Sequence variants of a minibinder against PatD

The target was the heterocyst frequency control protein PatD from unclassified Cyanobacteriota, possibly a single domain of it.

Target sequence: MVLESQQQIYLTFQQSLQSFQAVYMTDRTSKLAIQPAFQTLRQIFQQQILTLDLDSLDPIEAAKVQSYHTEMNRQLRLMGMDTLFIQTAKQSTIANQRWEQVNDRLNTLIQYCNILLAG

Starting binder sequence: MSPEQRREVERDLREIRRLLAAIRADPLGEDAFETNRELERVALSLLERYPDPDAIYERIRELQR

Modelled complex:
């Protein structure tokens, strides 16, 4: 779906998603570990993915890639909300729902990277 | 950002501050689940409307201190 020269950017982002997932699985309540890790993940997306030049792609493919970037951005904003409120979830039901939401969004973002990498 | 957008952002931040205070006052209470859901709803709406979410994250972090 993307150019071969662009594939490394999506692989790098996918690796950063997996790294954030590892931090989150170690301690889902630690602001000191999770907030810097999320900020790094967001910076990679903003600086490397949102800045990609899609003009070299066929217009139909460029529109599809842009749709994935828009949805990825939305998923990251929602994850940002979850990491902001890590310590407000004292009830186990709320904490578990936030954990499931974050995990689902990470898996969705990883899946989007797999789709964008597929030729 | 327009003056109208700025007023909406400040209104939503005040609501977030109110909801955080309510959770902090009774984090295991009967209303905590609904208050957390409302907090998520307001924060999501704000983040979707604002083009640079880093400024919003910083403002909300300040409210949590």
């Amino acid at each position: 779906m993307v150019l071969e020269s662009q594939q490394q950017i999506y692989l790098t982002f996918q690796q950063s998603l997996q790294s954030f997932q590892a931090v989150y699985m170690t301690d889902r309540t630690s602001k000191l570990a999770i907030q810097p890790a999320f900020q790094t993940l967001r910076q990679i997306f903003q600086q490397q993915i949102l800045t990609l030049d899609l003009d070299s792609l066929d217009p139909i493919e460029a529109a599809k890639v842009q749709s994935y970037h828009t949805e990825m951005n939305r998923q990251l904003r929602l994850m940002g909300m979850d990491t902001l409120f890590i310590q407000t979830a004292k009830q186990s039901t709320i904490a578990n729902q936030r954990w499931e939401q974050v995990n689902d969004r990470l898996n969705t973002l990883i899946q989007y990277c797999n789709i964008l990498l597929a030729g | 950002m327009s003056p109208e957008q700025r007023r909406e952002v400040e209104r939503d931040l005040r609501e977030i501050r109110r909801l955080l205070a309510a959770i902090r006052a009774d984090p295991l209470g009967e209303d905590a689940f609904e208050t957390n859901r409302e907090l998520e709803r307001v924060a999501l709406s704000l983040l979707e409307r604002y083009p640079d979410p880093d400024a919003i994250y910083e403002r909300i972090r300040e409210l949590q201190r």

All structures and changes in binding described here were predicted by computer, and none was measured experimentally.

Variant 1. P27Q scored below the starting design. Pro27, in the loop between the binder's first two helices, had rested against target Lys90. With glutamine, the binder could not be placed reliably on the target. Proline restricts backbone motion, so its removal may have loosened a loop that met the target directly. The starting design was retained.

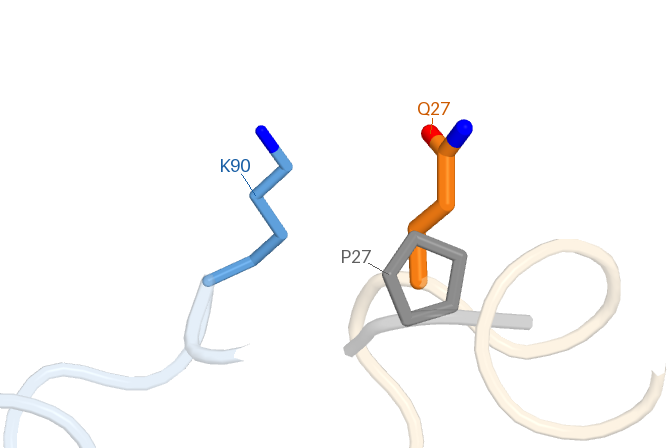
P27Q overlaid on the earlier pose near target Lys90, with the old side chain in gray, the new one in orange and target residues in blue. Dashes in these pictures mark polar contacts in a single prediction; some don't hold up in repeat predictions, and the text doesn't count them.

Variant 2. I60L was disfavored by the calculation. Ile60, in the binder's third helix, had packed against target Leu84 and Phe85, and the leucine variant gave no dependable binding geometry. The two side chains are similar in size and hydrophobicity but branch at different carbons, which suggests that shape mattered here. The mutation was discarded.

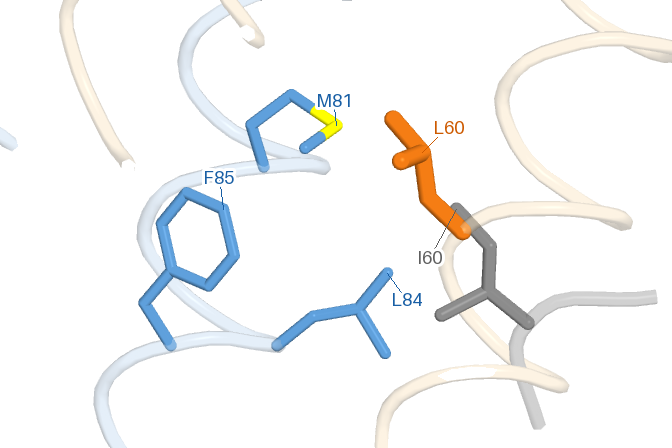
I60L beside target Met81, Leu84 and Phe85.

Variant 3. With L28D, A32V and F33D together, the modelled interface improved. The binder shifted on the target. In the binder's loop, Leu28 had lain against target Lys90 and Gln91, with a backbone hydrogen bond to the latter, whereas Asp28 made a backbone hydrogen bond to Lys90. In the second helix, Ala32 had only grazed target Gln91 and Ile94, while the larger Val32 packed against Lys90. Binder Phe33 had contacted target Thr93, Ile94 and Gln97. Its replacement, Asp33, hydrogen-bonded to the backbone of Lys90 and Gln91 and to the Gln91 side chain, and still touched Ile94. A small carboxylate plausibly suited this polar target loop, although the comparison did not separate the three mutations. All were carried forward in the new best design so far.

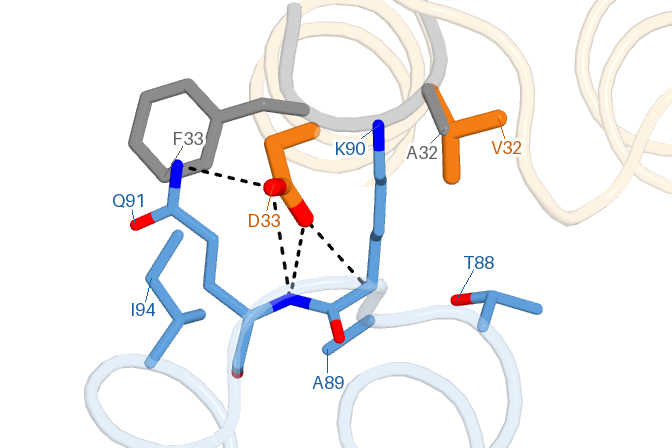
F33D and A32V, with the old binder overlaid on the new pose, near target Lys90, Gln91 and Ile94.

Variant 4. D54Y scored far below the best design so far. Asp54, early in the binder's third helix, had formed salt bridges with target Arg42 and Arg77 and a hydrogen bond with target Asn73. The position of the tyrosine variant on the target was uncertain. A bulky, neutral ring cannot balance the positive charge of the arginines, which probably explains the loss. Asp54 was kept.

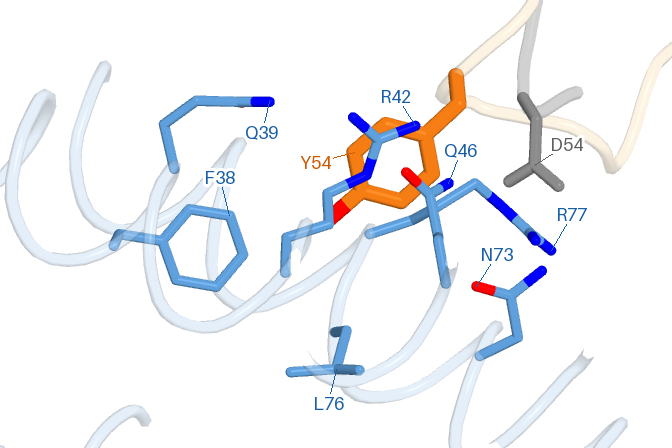
D54Y overlaid on the earlier pose among target residues including Arg42, Asn73 and Arg77.

Variant 5. E58D was strongly favored by the calculation. Both glutamate and aspartate at this third-helix position formed a salt bridge with target Arg42, so the residue's own contacts did not explain the gain. Nearby, binder Arg61 left target Gln39 and formed hydrogen bonds with target Gln35 and the backbone of Gly80. The shorter acid may have preserved the charge pairing while allowing its neighbor to rearrange. This variant became the best design so far.

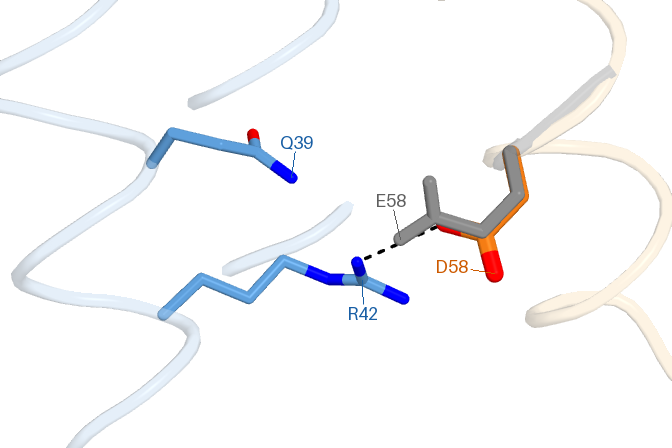
E58D next to target Gln39 and Arg42.

Variant 6. P53L caused the modelled interface to deteriorate sharply. Pro53, at the start of the binder's third helix, had packed against target Arg77, and no trustworthy arrangement of the complex emerged with leucine. Proline is well suited to the first turn of a helix, where it may have both held its own contact and positioned the adjacent Asp54. The mutation was not adopted.

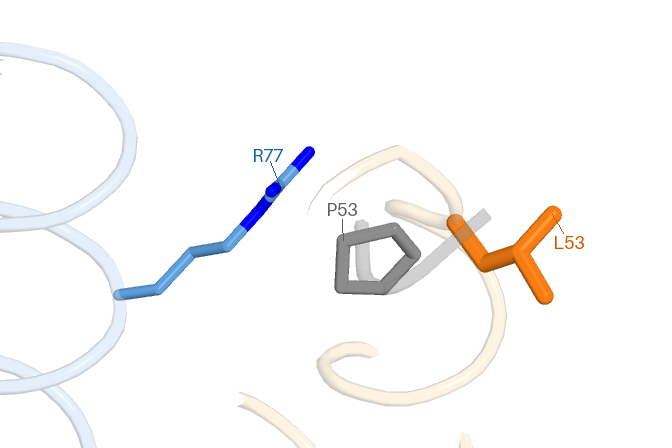
P53L beside target Arg77.

Variant 7. D33F, a return to the starting residue, scored well below the best design so far. Binder Asp33 had hydrogen-bonded to target Gln91 and the backbone of Lys90, while lying against both residues and Ile94. With phenylalanine, the prediction did not settle on a reliable pose. This single reversion showed that aspartate was preferred in the current design, probably because a phenyl ring is larger and cannot make those hydrogen bonds. Asp33 stayed.

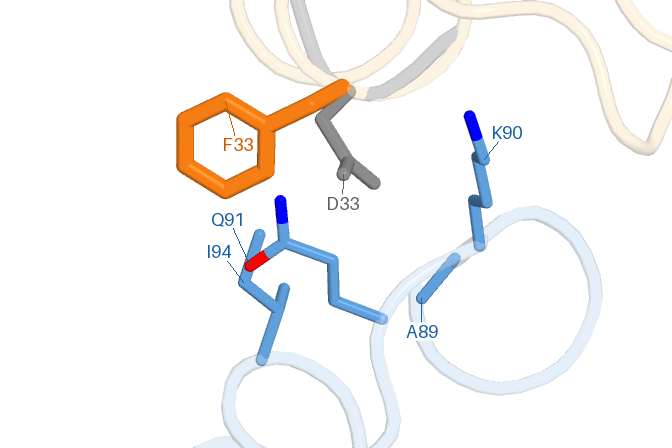
D33F overlaid on the earlier pose near target Ala89, Lys90, Gln91 and Ile94.

Variant 8. The combination of V32A, D33F and E62P was strongly disfavored. The binder moved, and Ala32 contacted target Ile94 where Val32 had contacted Lys90. Binder Phe33 scarcely reached Ile94 and made none of the aspartate's hydrogen bonds. Binder residues 28 and 29 also lost their backbone hydrogen bonds to Lys90, and new packing of the first helix against target Phe85 and Thr88 did not compensate. Binder position 62 had no persistent target contact before or after, although proline could have disturbed the third helix. The result agreed with that of D33F alone, but the share of each mutation was unresolved, and none was kept.

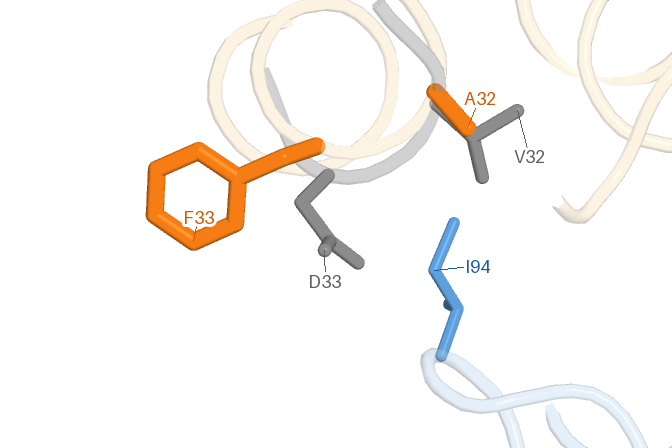
D33F and V32A, with the old binder overlaid on the new pose, near target Ile94.

Variant 9. L44I, Y57F and D58G together scored far below the best design so far. The pose changed, and binder residue 44, in the second helix, kept its contact with target Met81 but exchanged Phe85 for Leu78. In the third helix, Phe57 remained against target Arg42, Arg77 and Gly80, as the tyrosine had been, but touched Phe38 and Leu84 instead of Met81. Binder Gly58 lacked the salt bridge to Arg42, and binder residues 28, 29 and 32 lost their contacts with target Lys90. Removing the charge and placing flexible glycine in a helix were plausible costs, though neither was tested separately. All three mutations were dropped.

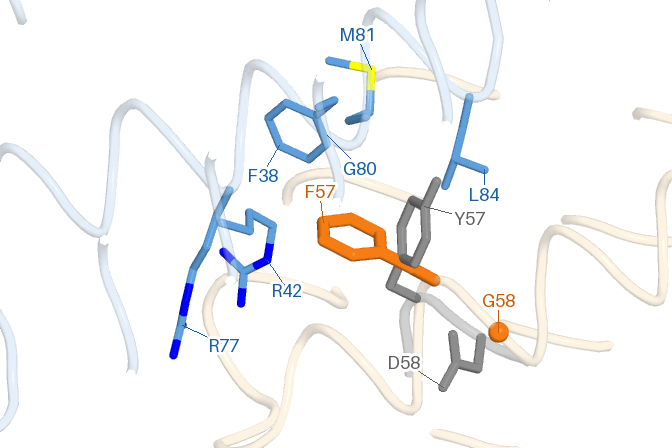
Y57F and D58G, with the old binder overlaid on the new pose, near target Phe38, Arg42, Arg77, Gly80, Met81 and Leu84.

Variant 10. Under V32W, the modelled interface deteriorated markedly. Binder Val32 had packed against target Lys90, whereas the tryptophan variant could not be positioned with confidence. The large indole ring may not have fitted where the binder's second helix approached the target loop. Valine was retained.

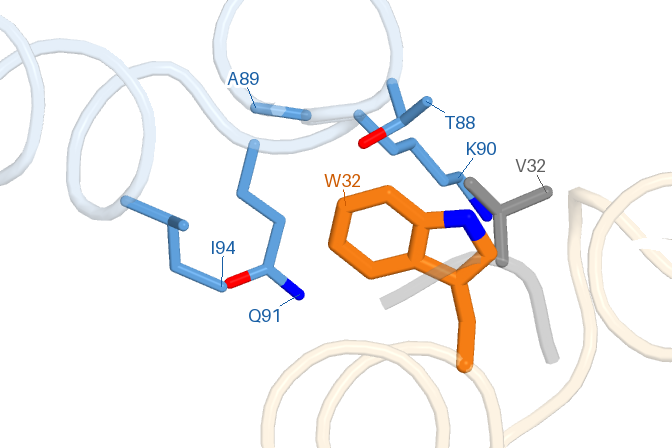
V32W beside target Thr88, Ala89, Lys90, Gln91 and Ile94.

Variant 11. P53Q was heavily disfavored by the calculation. Binder Gln53 only brushed target Arg77, against which the proline had packed. Further away, binder Leu44 lost contact with target Phe85, and binder Arg61 lost its hydrogen bonds to target Gln35 and Gly80. Both a hydrophobic and a polar replacement had now scored poorly, pointing to proline's compact, rigid ring as the useful feature. Pro53 remained in place.

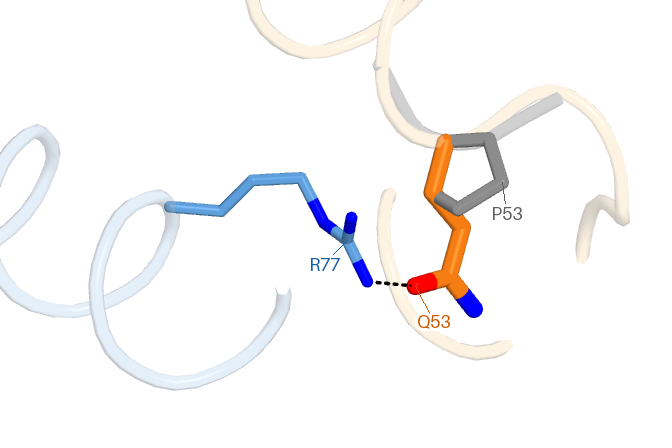
P53Q next to target Arg77.

Variant 12. Y57Q scored much lower than the best design so far. Binder Tyr57 had lain against target Arg42, Arg77, Gly80 and Met81, and the glutamine variant yielded no well-defined complex. An aromatic ring can cover the surface left open by a glycine and pack along arginine side chains, which a slimmer, flexible amide would probably do less well. The tyrosine was kept.

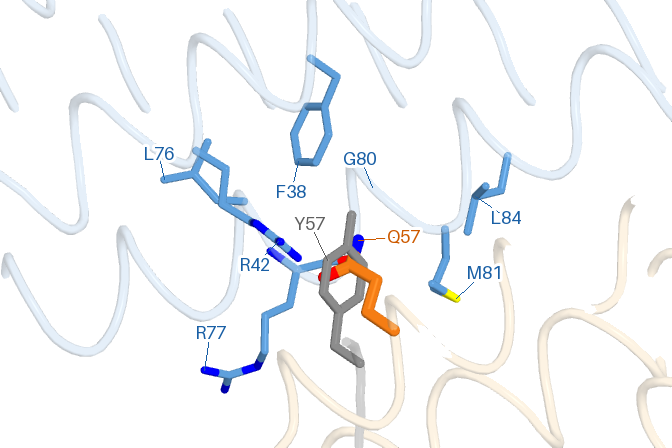
Y57Q among target residues including Arg42, Arg77, Gly80 and Met81.

Variant 13. Q64F was favored by the calculation. Gln64, near the end of the binder's third helix, had touched target Leu84 and hydrogen-bonded to target Gln87. Phenylalanine gave up that bond but packed against Leu84, Phe85 and Thr88, and covering this largely nonpolar patch probably accounted for the gain. Binder Tyr57 also acquired hydrogen bonds to target Gln35 and Gln39, while binder Asn36, Leu39 and Leu44 lost interactions with Phe85. The mutation was carried forward.

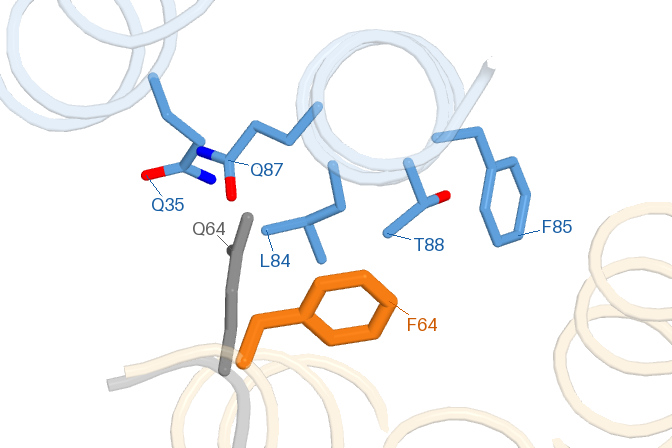
Q64F near target Leu84, Phe85, Gln87 and Thr88.

Variant 14. F64L scored far below the new best design so far. Binder Leu64 still packed against target Leu84 and Phe85 but no longer reached Thr88. Binder Ile23 also lost contact with Thr88, and binder Glu40 came close to the similarly charged target Asp82. Hydrophobic character alone therefore appeared insufficient, and the reach and flat face of the ring probably mattered. Phe64 was retained.

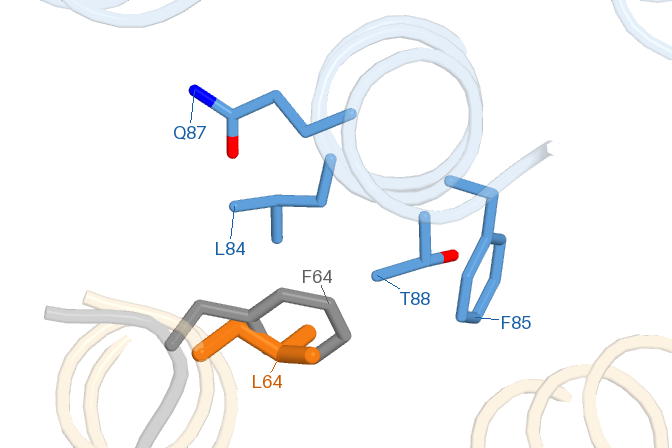
F64L beside target Leu84, Phe85, Gln87 and Thr88.

Variant 15. N36H improved the modelled interface. Asn36, in the binder's second helix, had packed against and hydrogen-bonded to target Thr88. Histidine preserved these interactions, added hydrogen bonds to the backbone of target Phe85 and Ala89, and packed against both residues and Ile94. Its polar ring seemed to suit a site offering both backbone groups and nonpolar surface where a target helix ends. Binder residues 28 and 29 lost their backbone hydrogen bonds to target Lys90, but Asp28 formed a salt bridge with it. This variant became the best design so far.

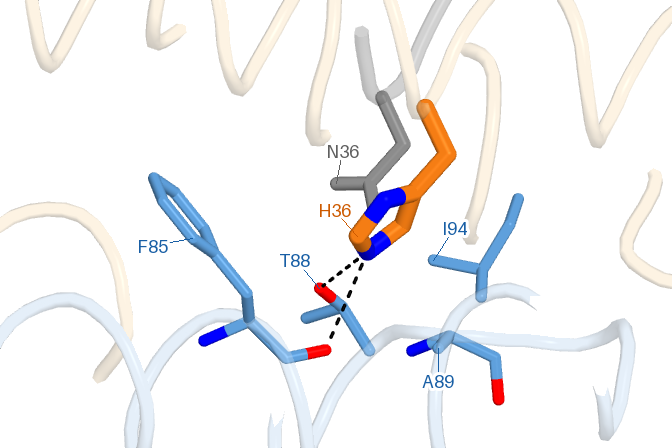
N36H among target Phe85, Thr88, Ala89 and Ile94.

Variant 16. D33Q, R37F and E40M, all in the binder's second helix, were together strongly disfavored. Asp33 had packed against target Gln91 and Ile94, and Arg37 against Ile94. Glu40 had contacted target Phe85 and formed a salt bridge with target Arg98. No reliable pose was obtained for the variant. Methionine could not have maintained that salt bridge, but with three charged residues replaced at once, the loss could not be assigned to any one. The mutations were discarded.

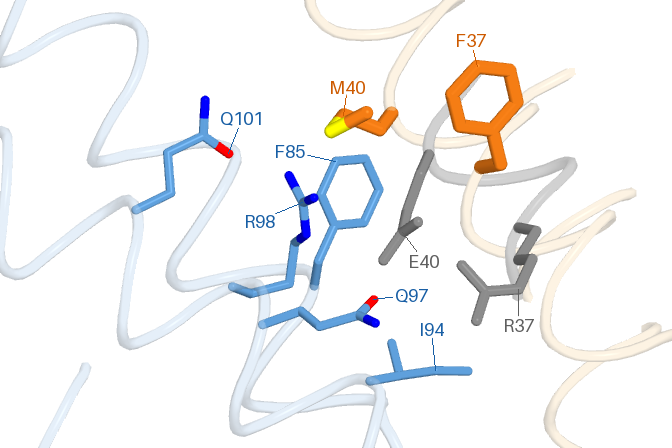
E40M and R37F near target Phe85, Ile94, Gln97 and Arg98.

The best design overall was variant 15, which carried L28D, A32V, F33D, N36H, E58D and Q64F. It scored far above the starting design, and its interface was predicted with confidence.

Final binder sequence: MSPEQRREVERDLREIRRLLAAIRADPDGEDVDETHRELERVALSLLERYPDPDAIYDRIRELFR

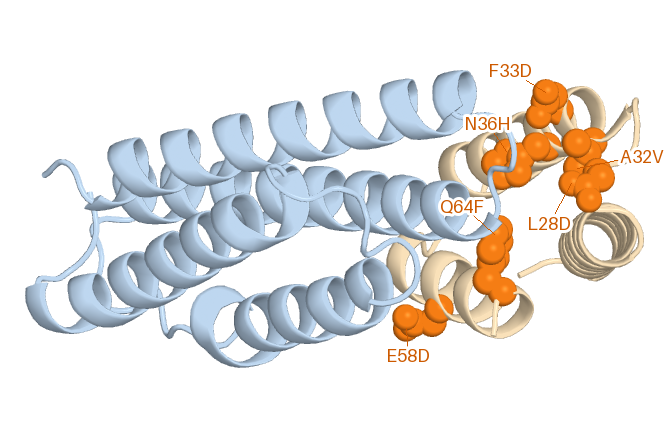
The final complex, with the target in pale blue, the binder in pale orange and side chains that differ from the start as orange spheres.

The predictions favored a binder that covered the target's nonpolar Met81, Leu84 and Phe85 and met the flanking basic residues with acids. The nonpolar patch was contacted by binder Ala43, Leu44, Leu47, Ile60 and Phe64, with isoleucine preferred to leucine at 60 and phenylalanine to leucine or glutamine at 64. Around target Arg42 and Arg77, the calculation favored rigid Pro53, aromatic Tyr57 and the short acids Asp54 and Asp58. On the other flank, it favored a ring capable of hydrogen bonding, His36, beside target Thr88, and compact Val32 and Asp33 against the Lys90–Gln91 loop. Binder Asp28 and Glu40 paired with target Lys90 and Arg98, although neither was tested alone. On this computed evidence, the changes to avoid were large aromatic residues at binder positions 32, 33 and 54, loss of the ring at 57 or 64, and replacement of Pro53 or, as tested in the starting design, Pro27.